# Substitutions in a nanobody against a TubC docking domain protein

The target is a TubC N-terminal docking domain-containing protein from Bacillaceae, or possibly one domain of it. The site of interest consists mostly of strands and loops in the second half of the sequence, where aromatic, polar and charged side chains mix.

Target sequence: MISQLLNEMYHLNIQLNIKDEKISLIYEDGVLTNDLKQKIKFNKKYLMKRLVENEIAIKKGFQIYNHGDLYEYRYGLGAFIYIERDLEGKSSAWIANYAKNENKPYKVTMISSNTTFDAAFNKAAGFIDWLNKKNGRRVG

The binder is a 115-residue nanobody whose variable loops are CDR1, CDR2 and CDR3.

Starting sequence: QVQLVESGGGLVQAGGSLRLSCAASGFTFDIFLMAWYRQAPGKEREWVAAINLPGLITKYADSVKGRFTISRDNAKNTVYLQMNSLKPEDTAVYYCYVRGPHGYWGQGTQVTVSA

All structures and binding effects here are model predictions, so experiments might show something different. Numbering is sequential along each chain and follows no antibody scheme. Residues belong to the binder unless marked as the target's. The starting design, which has no reliable placement on the target, is the first running best.

## Round 1

Tyr97 to Asn and Arg99 to Gly shorten side chains in CDR3, where no contacts can yet be assigned. Computed against the running best, the pair is negative for binding. The placement stays uncertain, leaving no structural explanation, and both substitutions are dropped.

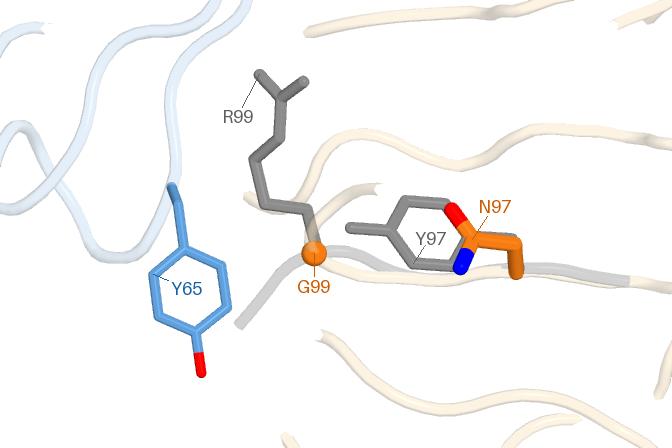
Arg99 to Gly and Tyr97 to Asn near target Tyr65, with old side chains in gray, new ones in orange and target residues in blue. In every panel, a dashed line is a polar contact in that particular model; the text follows the consensus of the predictions, so the two can differ.

## Round 2

Arg99 to Tyr exchanges a positive charge with no known partner for an aromatic ring. The binder with this substitution is a weaker predicted hit than the running best. It has no dependable pose to show why, and Arg99 stays.

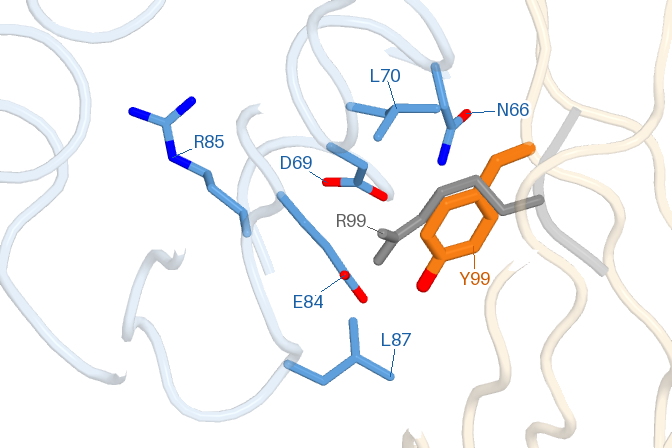
Arg99 to Tyr among target Asn66, Asp69, Leu70, Glu84, Arg85 and Leu87.

## Round 3

Leu33 to Glu adds an acid to CDR1, and Ile57 to Val trims CDR2. Neither old residue has assignable contacts. With the running best as the baseline, the pair lowers predicted affinity. The pose remains unresolved and the two effects cannot be separated, so neither is kept.

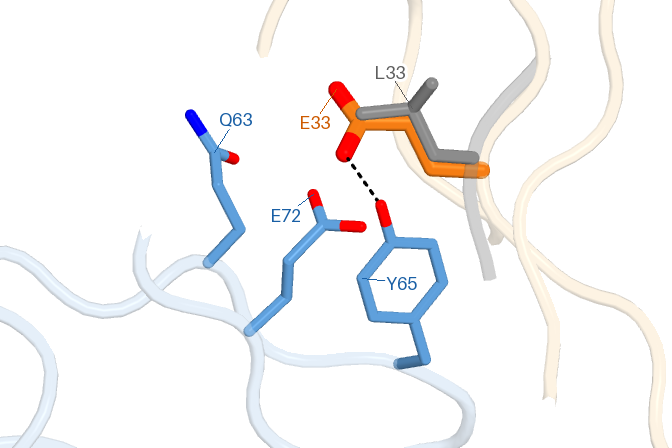
Leu33 to Glu with target Gln63, Tyr65 and Glu72.

## Round 4

Gly103 to Glu puts an acidic side chain on a flexible CDR3 position with no established contacts. One would expect this variant to bind much more tightly than the running best, and it takes over that role.

The nanobody now has a credible pose, yet Glu103 only grazes target Asn66. So little contact does not explain the gain. One possibility is that glutamate favors a loop shape that suits the site.

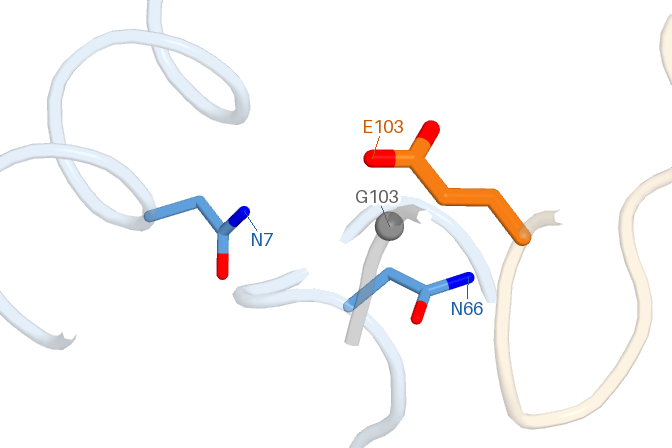
Gly103 to Glu with target Asn7 and Asn66.

## Round 5

Pro54 to Tyr in CDR2 comes with His102 to Phe in CDR3. Pro54 rests against target Trp94, Val108 and Met110, while His102 just brushes target Asn66. Computed against the running best, the pair is strongly negative for binding and is discarded.

The defined pose disappears. Tyrosine may be too bulky for the hydrophobic patch beneath position 54, though Phe102 could also be responsible.

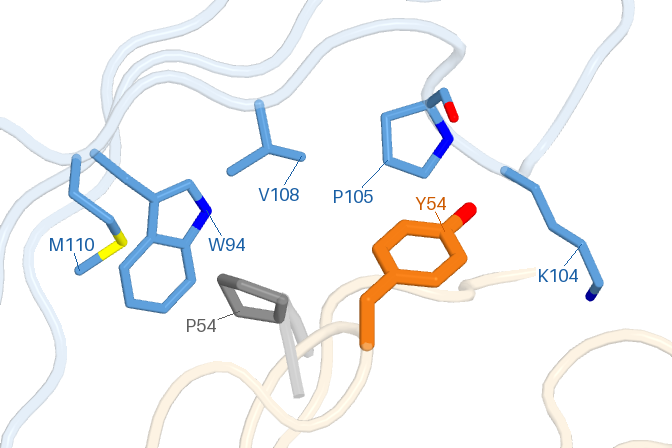
Pro54 to Tyr with target Trp94, Lys104, Pro105, Val108 and Met110.

## Round 6

The substitutions are Phe32 to Arg in CDR1 and Lys59 to Phe in CDR2. Phe32 nestles against target Leu70, Tyr82 and Trp94. Lys59 forms salt bridges with target Asp86 and Glu88 and a hydrogen bond to target Asn114.

This binder is a far weaker predicted hit than the running best and is set aside. It cannot be placed reliably. Either change is a plausible cause, since one puts charge on a nonpolar patch and the other takes charge away from acidic partners.

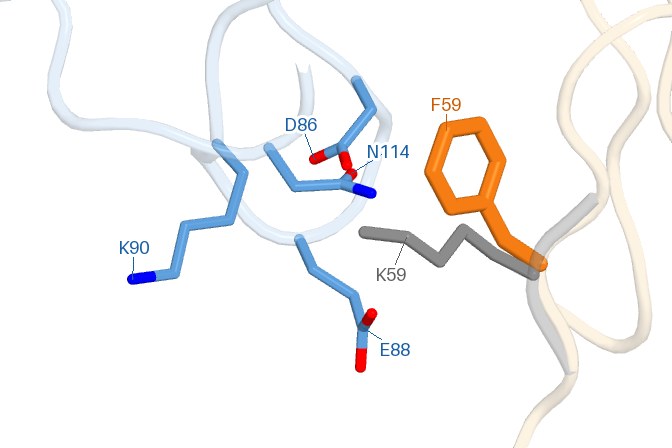
Lys59 to Phe with target Asp86, Glu88, Lys90 and Asn114.

## Round 7

Asn52 to Thr in CDR2 accompanies Tyr97 to Arg in CDR3. Asn52 makes marginal contact with target Glu84 and Trp94, as Tyr97 does with target Leu87. Relative to the running best, the pair sharply lowers modelled affinity and is dropped.

No clear pose remains. Such faint contacts do not account for the loss, so one of the old residues may support the nanobody's own structure.

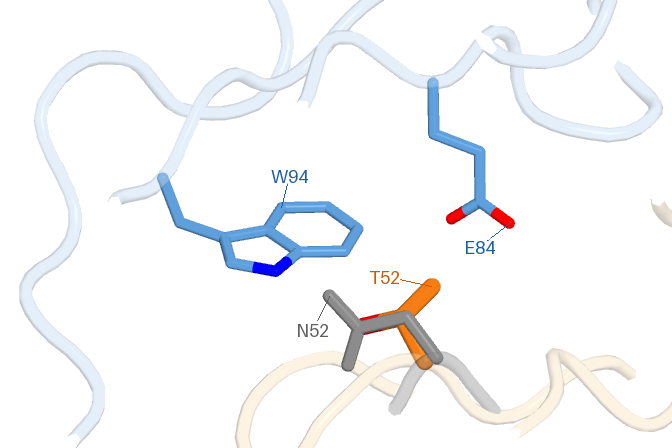
Asn52 to Thr with target Glu84 and Trp94.

## Round 8

Ile57 to Leu in CDR2 is paired with Pro101 to Arg in CDR3. Ile57 lies against target Ser113, and Pro101 against target Tyr65. The variant is expected to bind much more tightly than the running best, and both substitutions carry forward.

Arg101 keeps the packing on target Tyr65 and hydrogen-bonds to it. It also gains a salt bridge with target Glu72 and a backbone hydrogen bond to target Asn66. Leu57 shifts to target Asn114. Meanwhile Gly100 loses its backbone bond to target Asn66, and Leu33 leaves target Glu84. The new charge pair is a likely contributor, although its effect is not isolated.

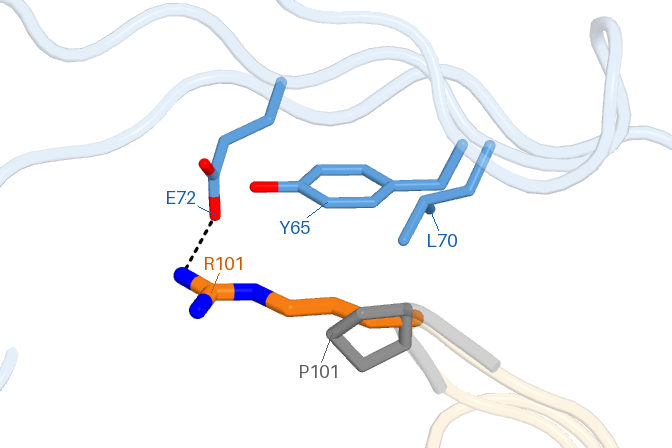
Pro101 to Arg with target Tyr65, Leu70 and Glu72.

## Round 9

Asn52 to Arg and Pro54 to Val both alter CDR2. Asn52 scarcely reaches target Glu84, and Pro54 sits on target Trp94 and Met110. Computed against the running best, the pair is positive for binding, and both are kept.

Arg52 lies along target Ser92 and hydrogen-bonds to it and to target Ser113, while Val54 retains contact with target Trp94. Phe29 settles onto target Phe80, Tyr82 and Tyr98, and Asn77 loses a hydrogen bond to target Lys104. The gain may reflect arginine's longer reach, a change in loop shape, or both.

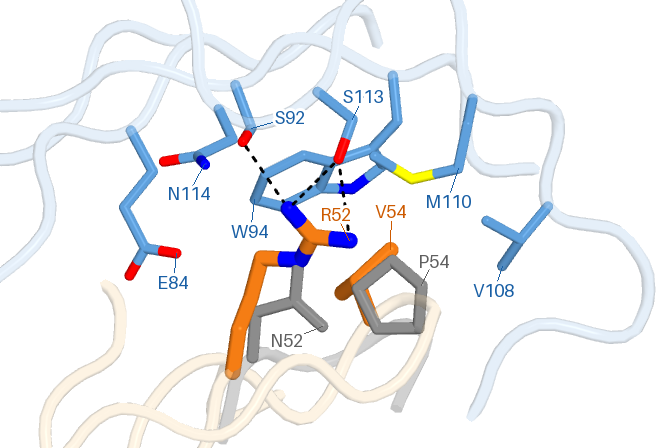
Asn52 to Arg and Pro54 to Val with target Glu84, Ser92, Trp94, Met110 and Ser113.

## Round 10

Phe29 to Met replaces the CDR1 ring that contacts target Phe80, Tyr82 and Tyr98 with a flexible chain. The resulting binder is predicted to be a comparable hit to the running best, which stays unchanged.

Met29 only skims target Asn103. The aromatic packing looks substantial but apparently contributes little net benefit.

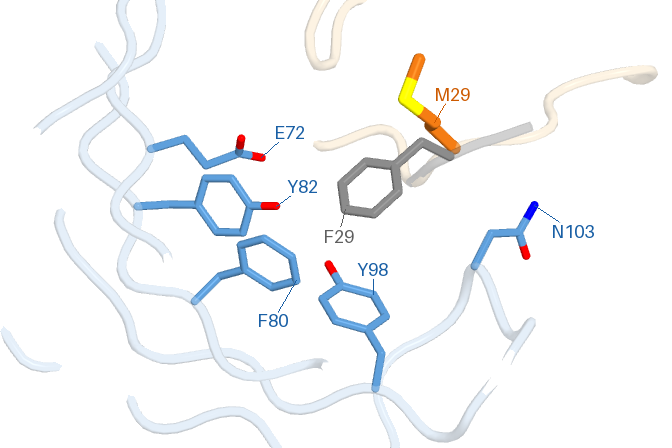
Phe29 to Met with target Phe80, Tyr82, Tyr98 and Asn103.

## Round 11

Val54 to Thr and Gly100 to Ser add hydroxyl groups to CDR2 and CDR3. Val54 leans on target Trp94, and Gly100 lightly touches target Asn66 and Leu70. With the running best as the baseline, the pair greatly lowers predicted affinity and is rejected.

Thr54 still meets target Trp94, and Ser100 grazes target Leu70. Arg52 gains a salt bridge with target Glu84, but Phe29, Asp30 and Leu33 lose their packing on target Phe80, Asn103 and Asp86, respectively. Added polarity at 54 or reduced backbone freedom at 100 may shift the fit of CDR1.

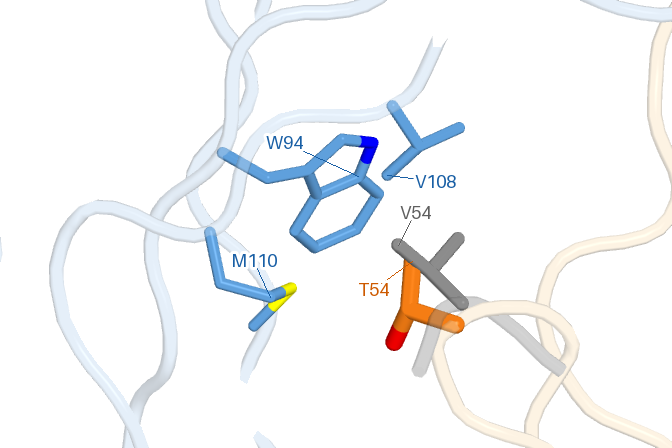
Val54 to Thr with target Trp94, Val108 and Met110.

## Round 12

Tyr97 to Leu and Gly100 to Asp both fall in CDR3. Tyr97 is in slight contact with target Asp69 and Leu87, and Gly100 with target Asn66 and Leu70. One would expect much weaker binding than for the running best, so neither is retained.

The placement becomes uncertain. Aspartate may be unwelcome near this acidic surface, or the loop may depend on its glycine or tyrosine.

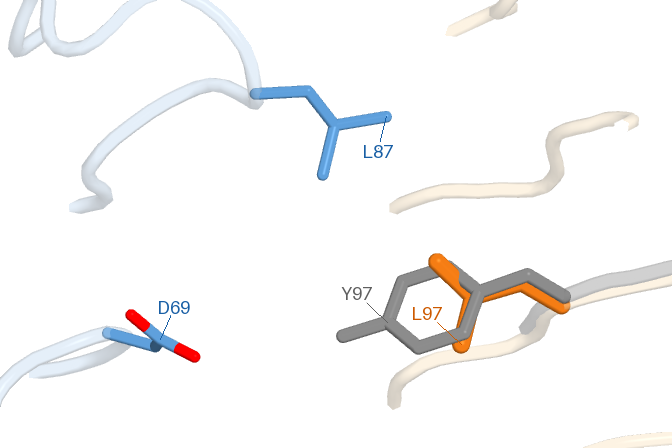
Tyr97 to Leu with target Asp69 and Leu87.

## Round 13

Glu103 to Asn neutralizes and shortens a CDR3 side chain that sits near the like charge of target Asp69. Computed against the running best, it is strongly negative for binding, and Glu103 stays.

Asn103 makes only glancing contact with target Asn66 and Asp69. Removing an apparent repulsion ought to help, so the contacts do not explain this result. Glutamate outperforms both glycine and asparagine here, perhaps through an effect within the nanobody.

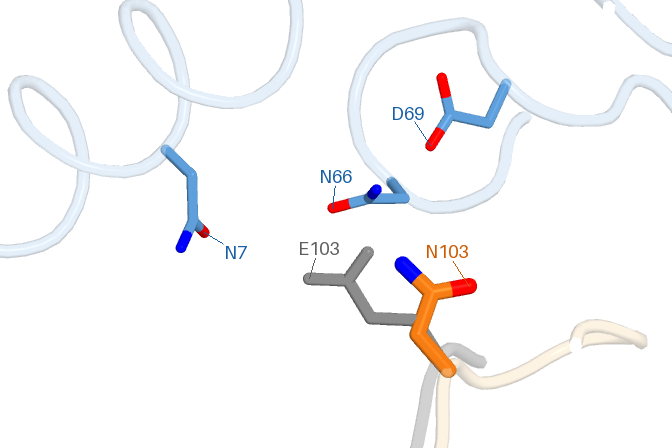
Glu103 to Asn with target Asn7, Asn66 and Asp69.

## Round 14

Arg99 to Pro changes a CDR3 residue that packs and forms salt bridges with target Asp69 and Glu84, and hydrogen-bonds to the backbone of target Arg85. The proline binder is a far weaker predicted hit than the running best and is dropped.

It has no trustworthy pose. Proline cannot pair with the acids and may also distort the loop. The loss with tyrosine in round 2 likewise fits a need for arginine's charge and reach.

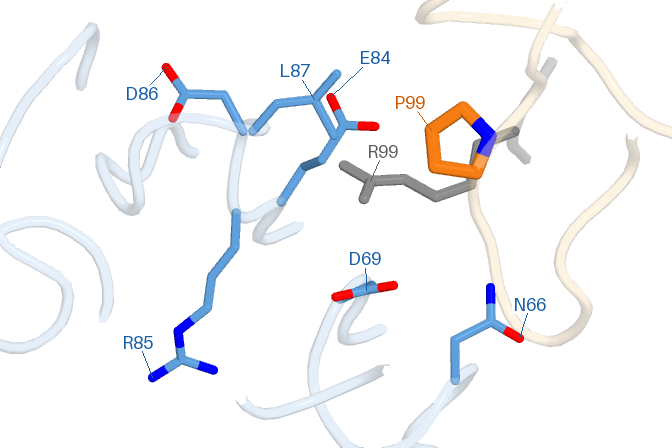
Arg99 to Pro with target Asp69, Glu84, Arg85 and their neighbors.

## Round 15

Phe32 to Met keeps a hydrophobic side chain where CDR1 meets target Leu70, Tyr82 and Trp94. Taking the running best as the baseline, it lowers modelled affinity by a wide margin, and Phe32 stays.

Met32 holds target Leu70 and Tyr82 but loses target Trp94. Phe27 gives up a backbone hydrogen bond to target Asn103, and Phe29 moves onto that residue from target Phe80 and Tyr82. New packing by Arg52 on target Trp94 and Val54 on target Val108 does not compensate. The patch probably prefers a broad, rigid ring.

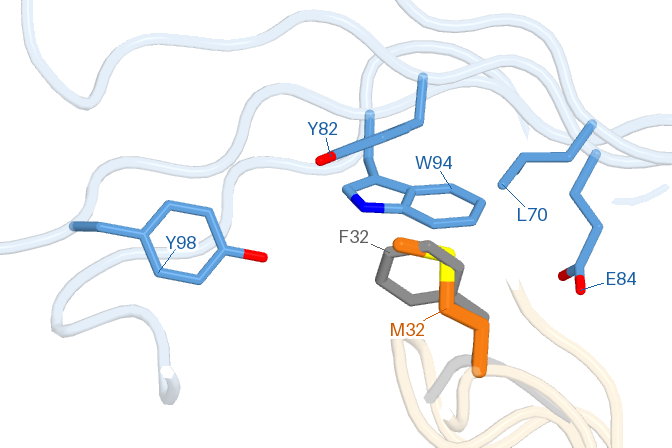
Phe32 to Met with target Leu70, Tyr82, Glu84, Trp94 and Tyr98.

## Round 16

Arg52 to Gly comes with Arg101 to Lys. Arg52 hydrogen-bonds to target Ser92 and Ser113, while Arg101 engages target Tyr65, Asn66 and Glu72. The variant is expected to bind far more weakly than the running best and is set aside.

Gly52 makes no lasting contact. Lys101 preserves the packing on target Tyr65 and the salt bridge with target Glu72, but lacks the backbone bond to target Asn66. Phe29 and Asp30 also lose packing. Stripping the side chain from position 52 looks like the larger cost, though lysine may share the blame.

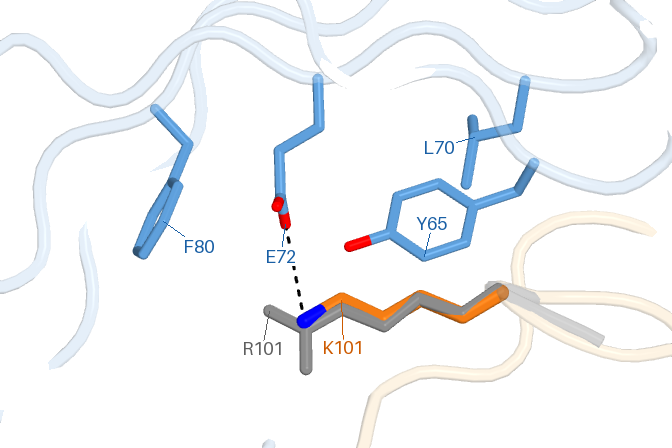
Arg101 to Lys with target Tyr65, Leu70, Glu72 and Phe80.

## Round 17

Phe32 to Leu is combined with Gly100 to Glu. Phe32 spans target Leu70, Tyr82 and Trp94, whereas Gly100 hardly meets target Asn66 and Leu70. Computed against the running best, the pair is strongly negative for binding and is discarded.

No settled pose emerges. The result fits a preference for a ring at 32 and for glycine at 100, without separating the two.

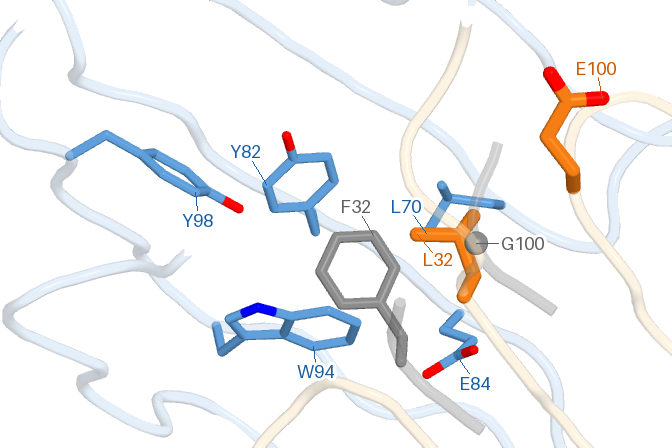
Phe32 to Leu and Gly100 to Glu with target Leu70, Tyr82, Glu84, Trp94 and Tyr98.

## Round 18

Phe29 to Leu and Leu33 to Arg both change CDR1. Phe29 contacts target Phe80, Tyr82 and Tyr98, and Leu33 rests on target Asp86 and Leu87. This binder is a much weaker predicted hit than the running best and is not kept.

Leu29 merely brushes target Asn103. Arg33 gains a salt bridge with target Glu84 and a hydrogen bond to the backbone of target Arg85, but no longer covers target Leu87. Val54 picks up target Val108, while Phe27, Arg52 and Leu57 lose contacts. Since methionine is tolerated at 29, suspicion falls on Arg33, which may compete with Arg99 for the same partners.

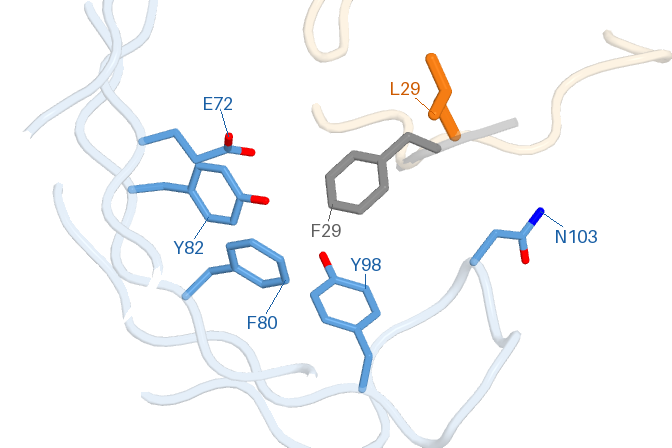
Phe29 to Leu with target Phe80, Tyr82, Tyr98 and Asn103.

## The overall best

The round 9 design is the overall best, with a confident modelled interface and far stronger predicted binding than the start. It carries Asn52 to Arg, Pro54 to Val, Ile57 to Leu, Pro101 to Arg and Gly103 to Glu.

Final sequence: QVQLVESGGGLVQAGGSLRLSCAASGFTFDIFLMAWYRQAPGKEREWVAAIRLVGLLTKYADSVKGRFTISRDNAKNTVYLQMNSLKPEDTAVYYCYVRGRHEYWGQGTQVTVSA

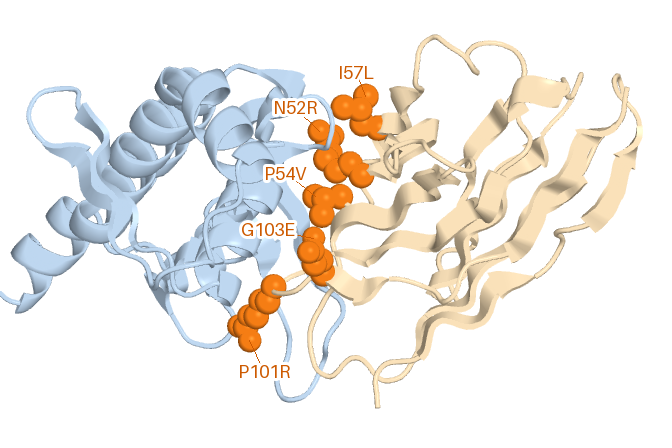
The final complex, with the target in pale blue, the binder in pale orange and side chains that differ from the start as orange spheres.

## What this target wants

The predictions favor a hydrophobic center with long basic side chains around it. Single substitutions support an aromatic ring at 32, against target Leu70, Tyr82 and Trp94, and arginine at 99, paired with target Asp69 and Glu84. They also support glutamate at 103, for reasons the contacts do not reveal.

Paired substitutions suggest, less firmly, Arg101 for target Tyr65 and Glu72, Lys59 for target Asp86 and Glu88, and Arg52 for target Ser92 and Ser113. A compact nonpolar residue at 54 appears to suit target Trp94. In the model, Leu33, Ala50 and the framework residues Tyr37 and Trp47 gather around target Leu87. Position 29 can trade its ring for methionine with little change.

The predictions disfavor aliphatic replacements at 32 and removing the charge at 99 or 103. Variants with a bulky or polar residue at 54, a charge at 33, or a replacement for Tyr97 or Gly100 also fare worse, though always alongside another substitution. A new salt bridge is no assurance of better predicted binding when packing is lost elsewhere.